Designing a nanobody against a DUF1905 protein

The target is a DUF1905 domain-containing protein from Campylobacterota.

Target sequence: MCNTIQKSYKFKSVLIQPNGWVFAPLPSSLKIEAVHPFGRTPIVATIDNNSWNTSIWTQKDGQSMIAIPKKIRGSLCKGDTVKIKFIFDHDRFV

Starting nanobody, numbered sequentially along the chain: QVQLQESGGGLVAAGGSLRLSCAASGNISIFMAMGWYRQAPGKERELVASILSSGKTDYADSVKGRFTISRDNAKNTVYLAMASLKPEDTAVYYCAALRLRDDPEYYSQDPMYVYWGQGTQVTVSS

Predicted structure:
């Protein structure tokens, strides 16, 4: 397995559901440079060996989060703690 | 597939005003954010203004106090009111929108997507 080309990141998050969508907030110690349109940074994320293409959404105040589609999270919901690993998906950078 | 169409660009004298419109082909309530980018010849595209679904706005430092972004959900339209225009505001202005999709046909693809309009030219003469 050759995955040493790209840095991987991991964190634990308590899922939130502010408005119909379930998000995993990133800890404030994990800063994402919001250089892409709308602060959308393409990544490949992994929860419990399930990997999917998604993006980190970084707001103006620097808070970052990952939206977790229902098809990916299954029964996980608001208040559940998950471990998330991700790598930046440079092929989708624009 | 949602389409964004800009209008309201044109030629205006320095110090003048313009109002850009961005009409969406669908309900703009599906967007997490909408906004305006601009690109002048030989330069990279830059954020001008954005508005979140919550109504919170953000502006490039170069346009603060002169430009105002707003949205009209009933008309599915986002506006950019530009005042005190300067020659350095000359650019193609693009409407853009950020959507989060939860569609089974896209579960293997990024649910977060940016839509772009075709652009409208704004030219500010000195």
């Amino acid at each position: 397995m050759c995955n040493t080309i790209q840095k991987s990141y991991k964190f634990k998050s308590v899922l939130i559901q502010p408005n119909g969508w379930v998000f995993a907030p990133l800890p404030s110690s994990l800063k994402i440079e919001a250089v892409h349109p709308f602060g959308r940074t393409p990544i490949v994320a992994t929860i419990d060996n399930n990997s999917w293409n998604t993006s980190i959404w970084t707001q103006k105040d620097g808070q970052s989060m990952i939206a977790i589609p229902k098809k990916i999270r299954g029964s996980l919901c608001k208040g559940d703690t998950v471990k998330i690993k991700f790598i930046f998906d440079h092929d989708r950078f624009v | 597939q949602v389409q964004l169409q800009e209008s309201g660009g044109g030629l205006v004298a320095a110090g003048g005003s313009l109002r850009l419109s961005c009409a969406a082909s669908g309900n703009i309530s599906i967007f997490m954010a909408m906004g305006w980018y601009r690109q002048a010849p030989g330069k990279e595209r830059e954020l001008v203004a954005s508005i979140l679904s919550s109504g919170k706005t953000d502006y490039a430092d170069s346009v603060k106090g002169r430009f105002t972004i707003s949205r009209d959900n009933a008309k599915n339209t986002v506006y950019l009111a530009m005042a005190s225009l300067k020659p350095e505001d000359t650019a193609v202005y693009y409407c853009a929108a950020l959507r989060l999709r939860d569609d089974p046909e896209y579960y293997s693809q990024d649910p977060m997507y940016v839509y772009w309009g075709q652009g409208t030219q704004v030219t500010v003469s000195s």

Nothing here has been tested at the bench, so all structures and changes in binding are computed predictions.

1. Will L52F/D110N let the binder engage the target more strongly? No, far less strongly, by prediction. In the starting design, which remains the parent, CDR2 residue L52 grazes target W57 and Q59, while CDR3 residue D110 forms salt bridges with target R40 and R92 and a hydrogen bond with S55. The variant cannot be placed reliably. Losing a negative charge beside arginines is a plausible cause, though the mutations cannot be separated.

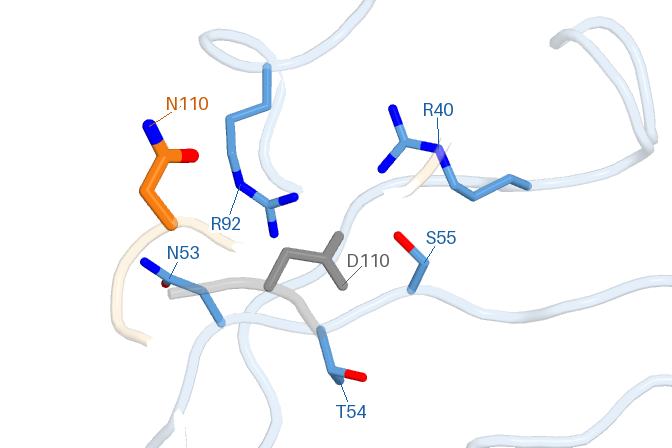
D110N, overlaid on the earlier pose, with the old side chain gray, the new one orange and target R40, S55 and R92 blue. These views use one predicted model apiece and draw its polar contacts as dashes; the text goes by what most predictions agree on, which may be fewer bonds.

2. Would L98W/D110H/V114W likely compromise the binder's hold on the target? Yes, severely, and no trustworthy pose emerges. In the parent's CDR3, L98 and V114 rest against target F38, with L98 also reaching W57. Tryptophans may crowd this patch, and histidine cannot supply the negative charge of D110.

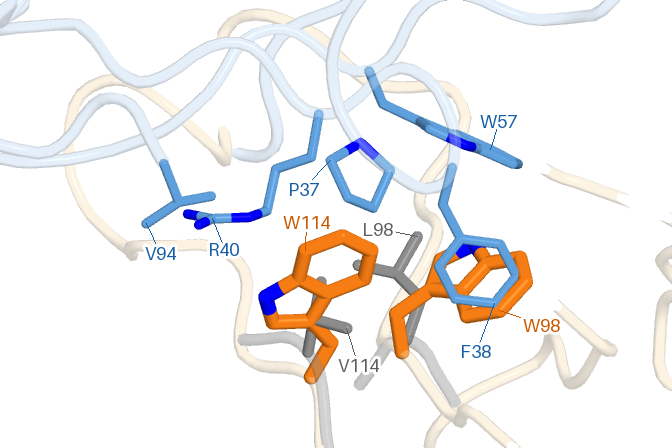
V114W and L98W, overlaid on the earlier pose, near target P37, F38 and W57.

3. Say we engineer M34L/Q109S/D110Y into the binder. Gain, loss, or no real change in predicted binding? Loss. Y110 lies against target R92 and F93 but gives up the aspartate's salt bridges and hydrogen bond, which probably matters most. The other changes look peripheral: CDR1 position 34 still only brushes target F38, and CDR3 position 109 loses a faint contact with target N53.

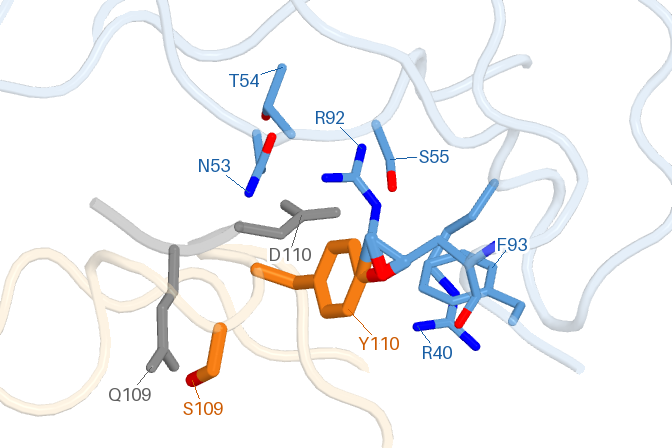
D110Y and Q109S, with target R40, N53, S55, R92 and F93.

4. Is R101L/Y107L predicted to make the binder engage more strongly? Yes, and this variant becomes the parent. Both CDR3 leucines keep their predecessors' contacts, 101 lightly with target W21 and 107 with K71. Binder V114 gains contact with target R40, while D110 loses its salt bridge and M112 its backbone hydrogen bond to that arginine. The contacts do not explain the gain, although removing a positive charge may suit this basic surface.

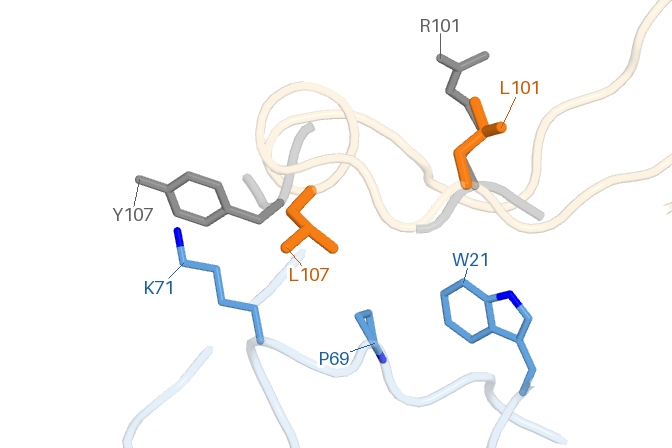
Y107L and R101L, with target W21, P69 and K71.

5. Would S53G/L98I/P111Y likely weaken the hold? Yes, greatly. In CDR3, P111 touches target T54, whereas Y111 also reaches W52 and P69 and forms a backbone hydrogen bond with target N53. I98 keeps its contact with target F38, but binder L107 leaves K71, and CDR2 position 53 no longer brushes N19. The added contacts do not compensate, perhaps because proline helps shape the loop.

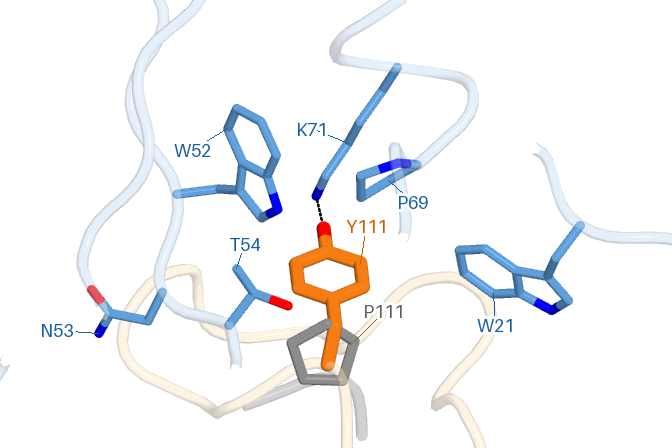
P111Y, with target W52, N53, T54 and P69.

6. Suppose the binder carries S53N/Q109R/M112F. Is the prediction a gain, a loss, or no real change? A gain, and all three mutations carry forward. In CDR3, F112 keeps the methionine's contacts with target S55 and W57 and adds R40. An aromatic ring plausibly fits well between arginine and tryptophan. Binder positions 53 and 109 remain marginal, while D102 gains a hydrogen bond to the backbone of target K70, so the credit is uncertain.

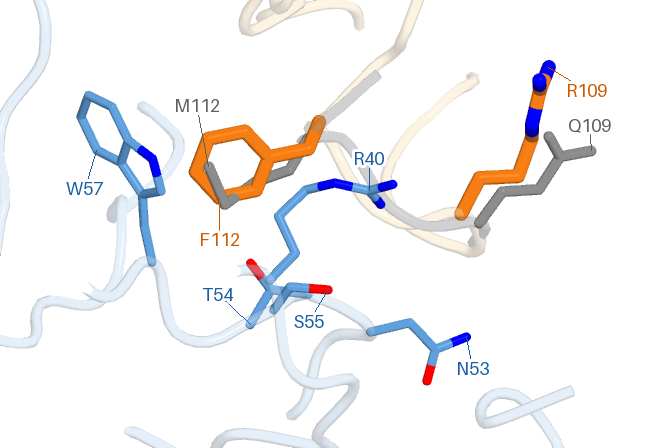
M112F and Q109R, with target R40, N53, S55 and W57.

7. Should we expect L52F/L98P/S108R to bind more strongly? No, far less strongly, and the complex cannot be modelled with confidence. In the parent, L98 contacts target F38 and W57, S108 in CDR3 makes a backbone hydrogen bond with target N53, and L52 is peripheral. Proline could both shrink the hydrophobic contact and distort the base of CDR3.

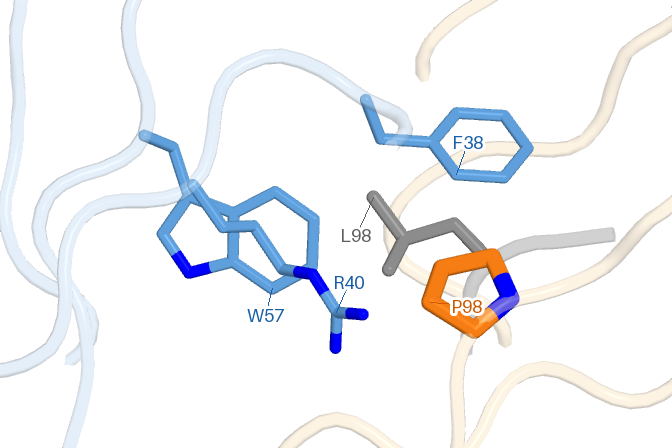
L98P, with target F38, R40 and W57.

8. Is A33V/L52F/Y106D likely to compromise the hold? Unlikely; it probably tightens, and this variant is the new parent. V33 in CDR1 offers target F38 a little more hydrophobic surface, and F52 settles against W57, which leucine only grazes. D106 in CDR3, like the tyrosine, has no lasting contact, though its charge may suit the target. Elsewhere, binder D102 gains a salt bridge with target R73 and L100 a backbone hydrogen bond with W21, while D58 loses its salt bridge with K60. The losses in trials 1 and 7 therefore probably stem from the mutations accompanying L52F.

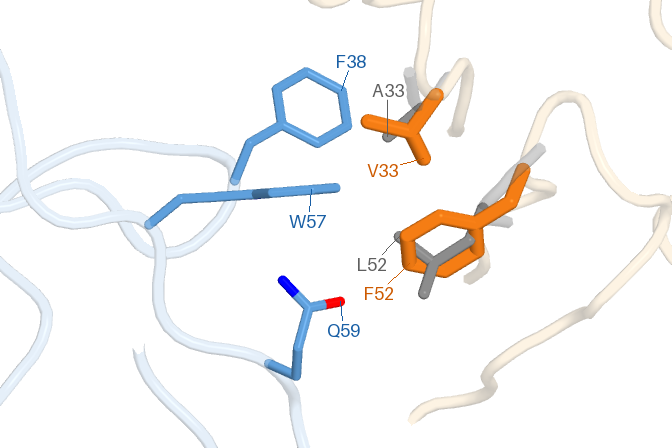
L52F and A33V, with target F38, W57 and Q59.

9. Say we introduce M32F/V33F/S108H. Does modelled binding rise, fall, or hold steady? It falls sharply. In CDR1, F32 adds target F23 to the methionine's W21 and W57 contacts, and F33 reaches beyond F38 to W57. H108 preserves the backbone hydrogen bond to target N53. However, binder F112 loses W57, suggesting that the new rings displace a useful contact.

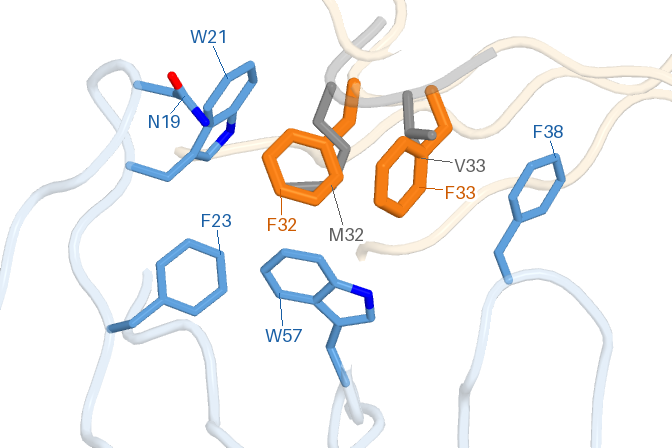
M32F and V33F, with target W21, F23, F38 and W57.

10. Will F52L/A97M/V114L strengthen predicted binding? No, it weakens it greatly. L52 still meets target W57, M97 in CDR3 skims F38 as alanine does, and L114 adds P37 to its F38 contact. Further along CDR3, L100 and D102 lose their backbone hydrogen bonds with target W21 and K70, although L101 gains one with W21. Extra bulk at the loop's base may shift the rest.

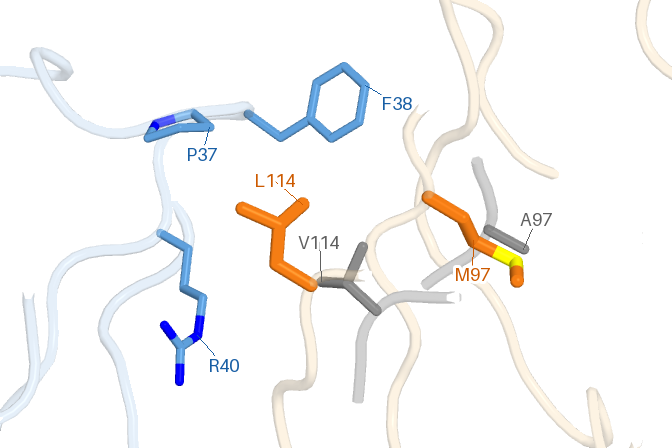
V114L and A97M, with target P37, F38 and R40.

11. Would G35E/D58Y/F112Y be expected to loosen the hold? Yes. Y112 keeps target R40 and S55 but loses W57, perhaps because its hydroxyl fits poorly. E35 in CDR1 presses a charged side chain against target F38, which glycine hardly reaches, and framework residue Y37 loses its packing there. Y58 in CDR2 contacts target K60 much as aspartate does.

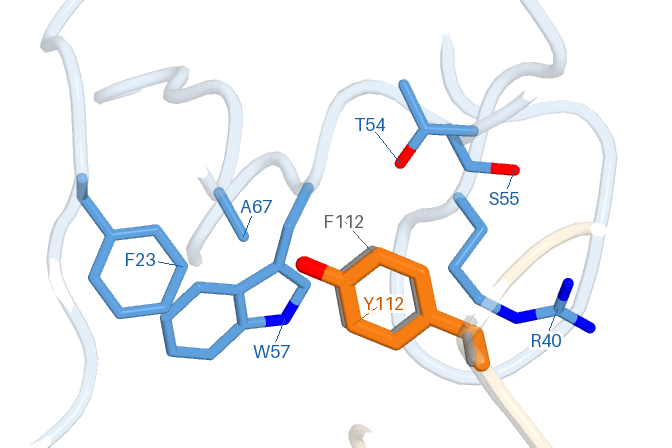
F112Y, with target R40, S55 and W57.

12. Suppose we build N53R/Y59K/A97G. Gain, loss, or no real change in computed binding? A large loss. In the parent's CDR2, N53 hydrogen-bonds to target N19, and Y59 makes a backbone hydrogen bond with K60. Neither replacement keeps a stable contact, and both add positive charge that this basic target may disfavor. G97 stays at the fringe of target F38.

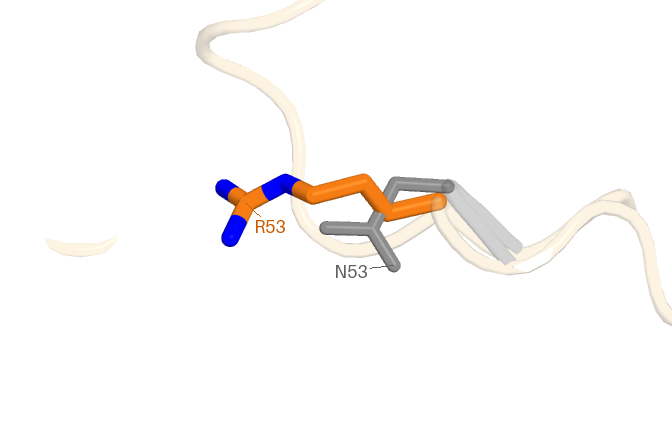
N53R, with the old binder overlaid on the new pose and no target residue near enough to draw.

13. Is D102E/D103P/R109K predicted to engage the target more strongly? No, much less strongly. E102 touches target W21 and K70 but loses the salt bridge with R73 and the backbone hydrogen bond with K70. P103 gives up the aspartate's K70 contact and K71 salt bridge, while K109 remains marginal. This stretch of CDR3 seems to need precisely placed negative charges, since even glutamate fails to keep the pairing in this variant.

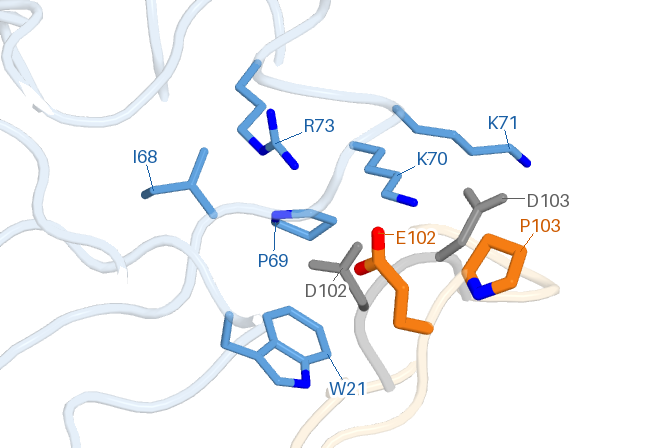
D102E and D103P, with target W21, K70, K71 and R73.

14. Would F52D/N53V/V114W likely compromise the hold? Yes, badly. D52 stays against target W57 but offers a charge in place of a ring, and V53 touches N19 without the asparagine's hydrogen bond. W114 spreads from target F38 onto P37. The poorer chemical match in CDR2 may be responsible, though enlarging position 114 also accompanies the losses in trials 2 and 10.

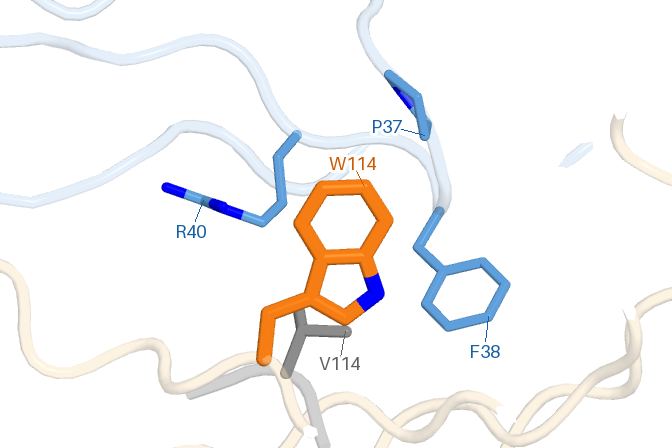
V114W, with target P37, F38 and R40.

15. Say we engineer in M32Y/D103W/D110N. What happens to predicted binding? It drops steeply, leaving no dependable pose. In the parent, M32 lies against target W21 and W57, D103 pairs with K71, and D110 pairs with R92 while hydrogen-bonding to S55. Removing both negative charges is a likely cause, although tyrosine at 32 could contribute.

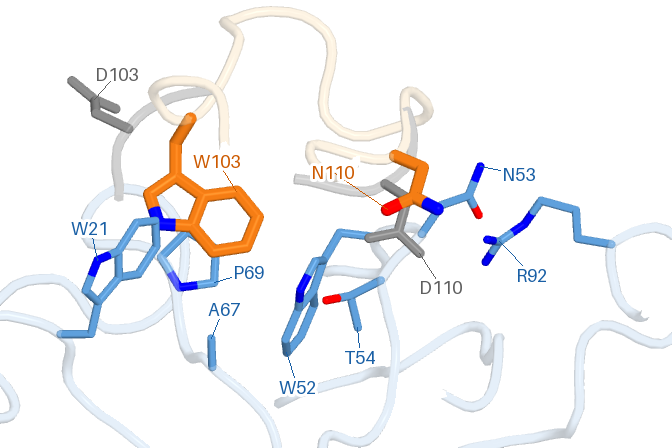
D110N and D103W, with target W21, N53, T54, P69 and R92.

16. Will M32Y/L100F/D103Q give stronger binding in the model? No, far weaker. F100 reproduces the leucine's contacts with target W21, F23 and A67, while Y32 trades W57 for F23. Q103 still touches target K70 but cannot form the salt bridge with K71. That again points to the aspartate's charge, though the larger rings may also crowd the site.

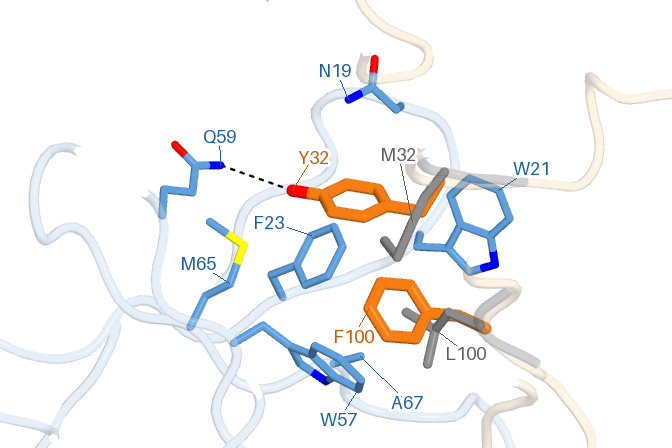
L100F and M32Y, with target W21, F23, W57 and A67.

17. Is A96L/D103W likely to undermine the hold? Yes, by a wide margin. W103 retains target K70 but loses the K71 salt bridge. At the base of CDR3, L96 reaches target P37 as well as F38, while binder Y37 loses both its packing and its hydrogen bond with F38. Alanine probably leaves room for that framework contact.

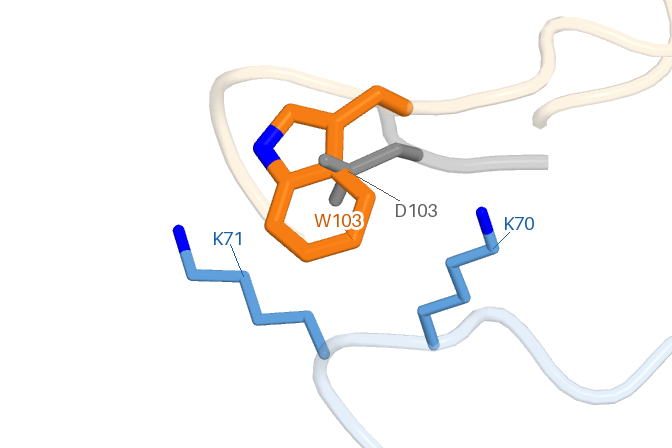
D103W, with target K70 and K71.

18. Suppose the binder takes M34W/F52L/D110L. Is a gain, a loss, or little change expected? A large loss. L110 touches target R92 but forfeits the salt bridge, the S55 hydrogen bonds and the T54 contact, so hydrophobic bulk seems a poor substitute for aspartate. W34 remains marginal at target F38 and L52 keeps W57, but binder F112 loses W57 and D103 its salt bridge with K71.

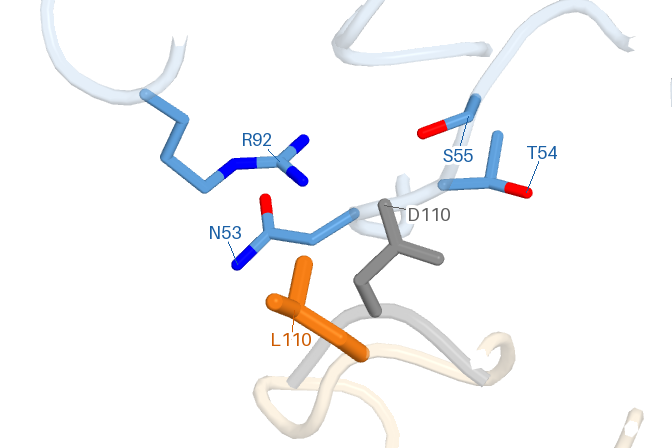
D110L, with target N53, T54, S55 and R92.

19. Is P104D/D110H/F112Y predicted to bind more strongly? No, far less strongly, and its placement is too uncertain to read contacts from. In the parent's CDR3, P104 rests against target P69 and makes a backbone hydrogen bond with K71, D110 engages S55 and R92, and F112 contacts R40, S55 and W57. Each mutation could disturb one of these anchors.

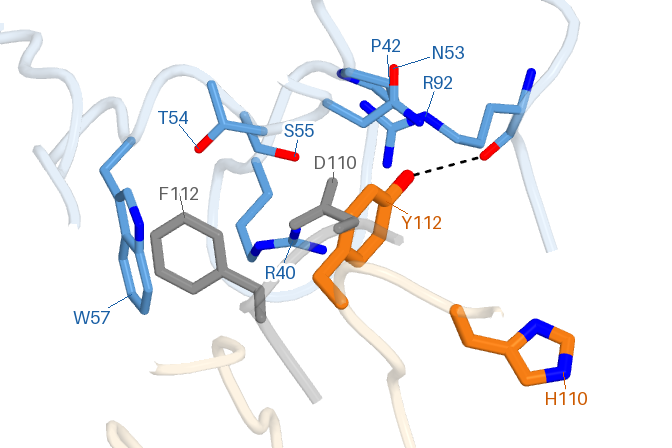
F112Y and D110H, with target R40, S55, W57 and R92.

The best design overall comes from trial 8 and carries A33V/L52F/S53N/R101L/Y106D/Y107L/Q109R/M112F. It has a confidently modelled interface and is predicted to bind far better than the starting nanobody.

Final sequence: QVQLQESGGGLVAAGGSLRLSCAASGNISIFMVMGWYRQAPGKERELVASIFNSGKTDYADSVKGRFTISRDNAKNTVYLAMASLKPEDTAVYYCAALRLLDDPEDLSRDPFYVYWGQGTQVTVSS

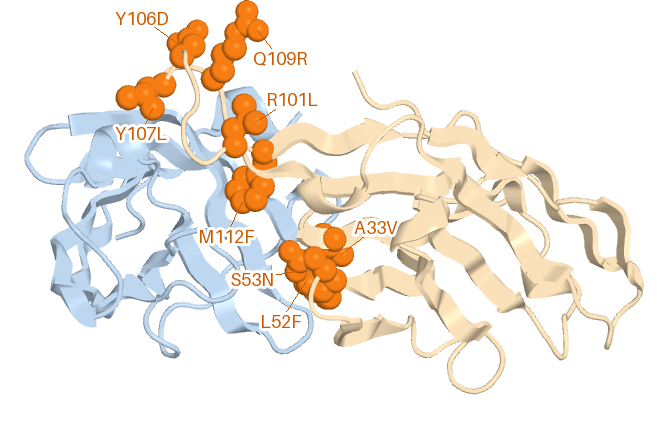
The final complex, with the target pale blue, the binder pale orange and side chains that differ from the start as orange spheres.

Because every trial combines mutations, preferences at single positions are inferences. The predictions favor aspartates at binder positions 102, 103 and 110, facing target R73, K71 and R92 respectively. The evidence is strongest at 110, where every variant with a replacement fares worse.

They also favor closely fitted hydrophobic side chains: V33, Y37, A96, L98 and V114 around target F38, M32, F52 and F112 against W57, and L100 against W21 and F23. At the edge, binder N53 offers a hydrogen bond to target N19, while L107 lies against target W52 and I72, and P104 and P111 may help shape CDR3.

The predictions argue against removing the interface aspartates, adding bulk at binder positions 32, 96 or 114, going larger than valine at 33, or putting tyrosine at 112. On this target, a larger side chain often touches more residues while the design as a whole fares worse.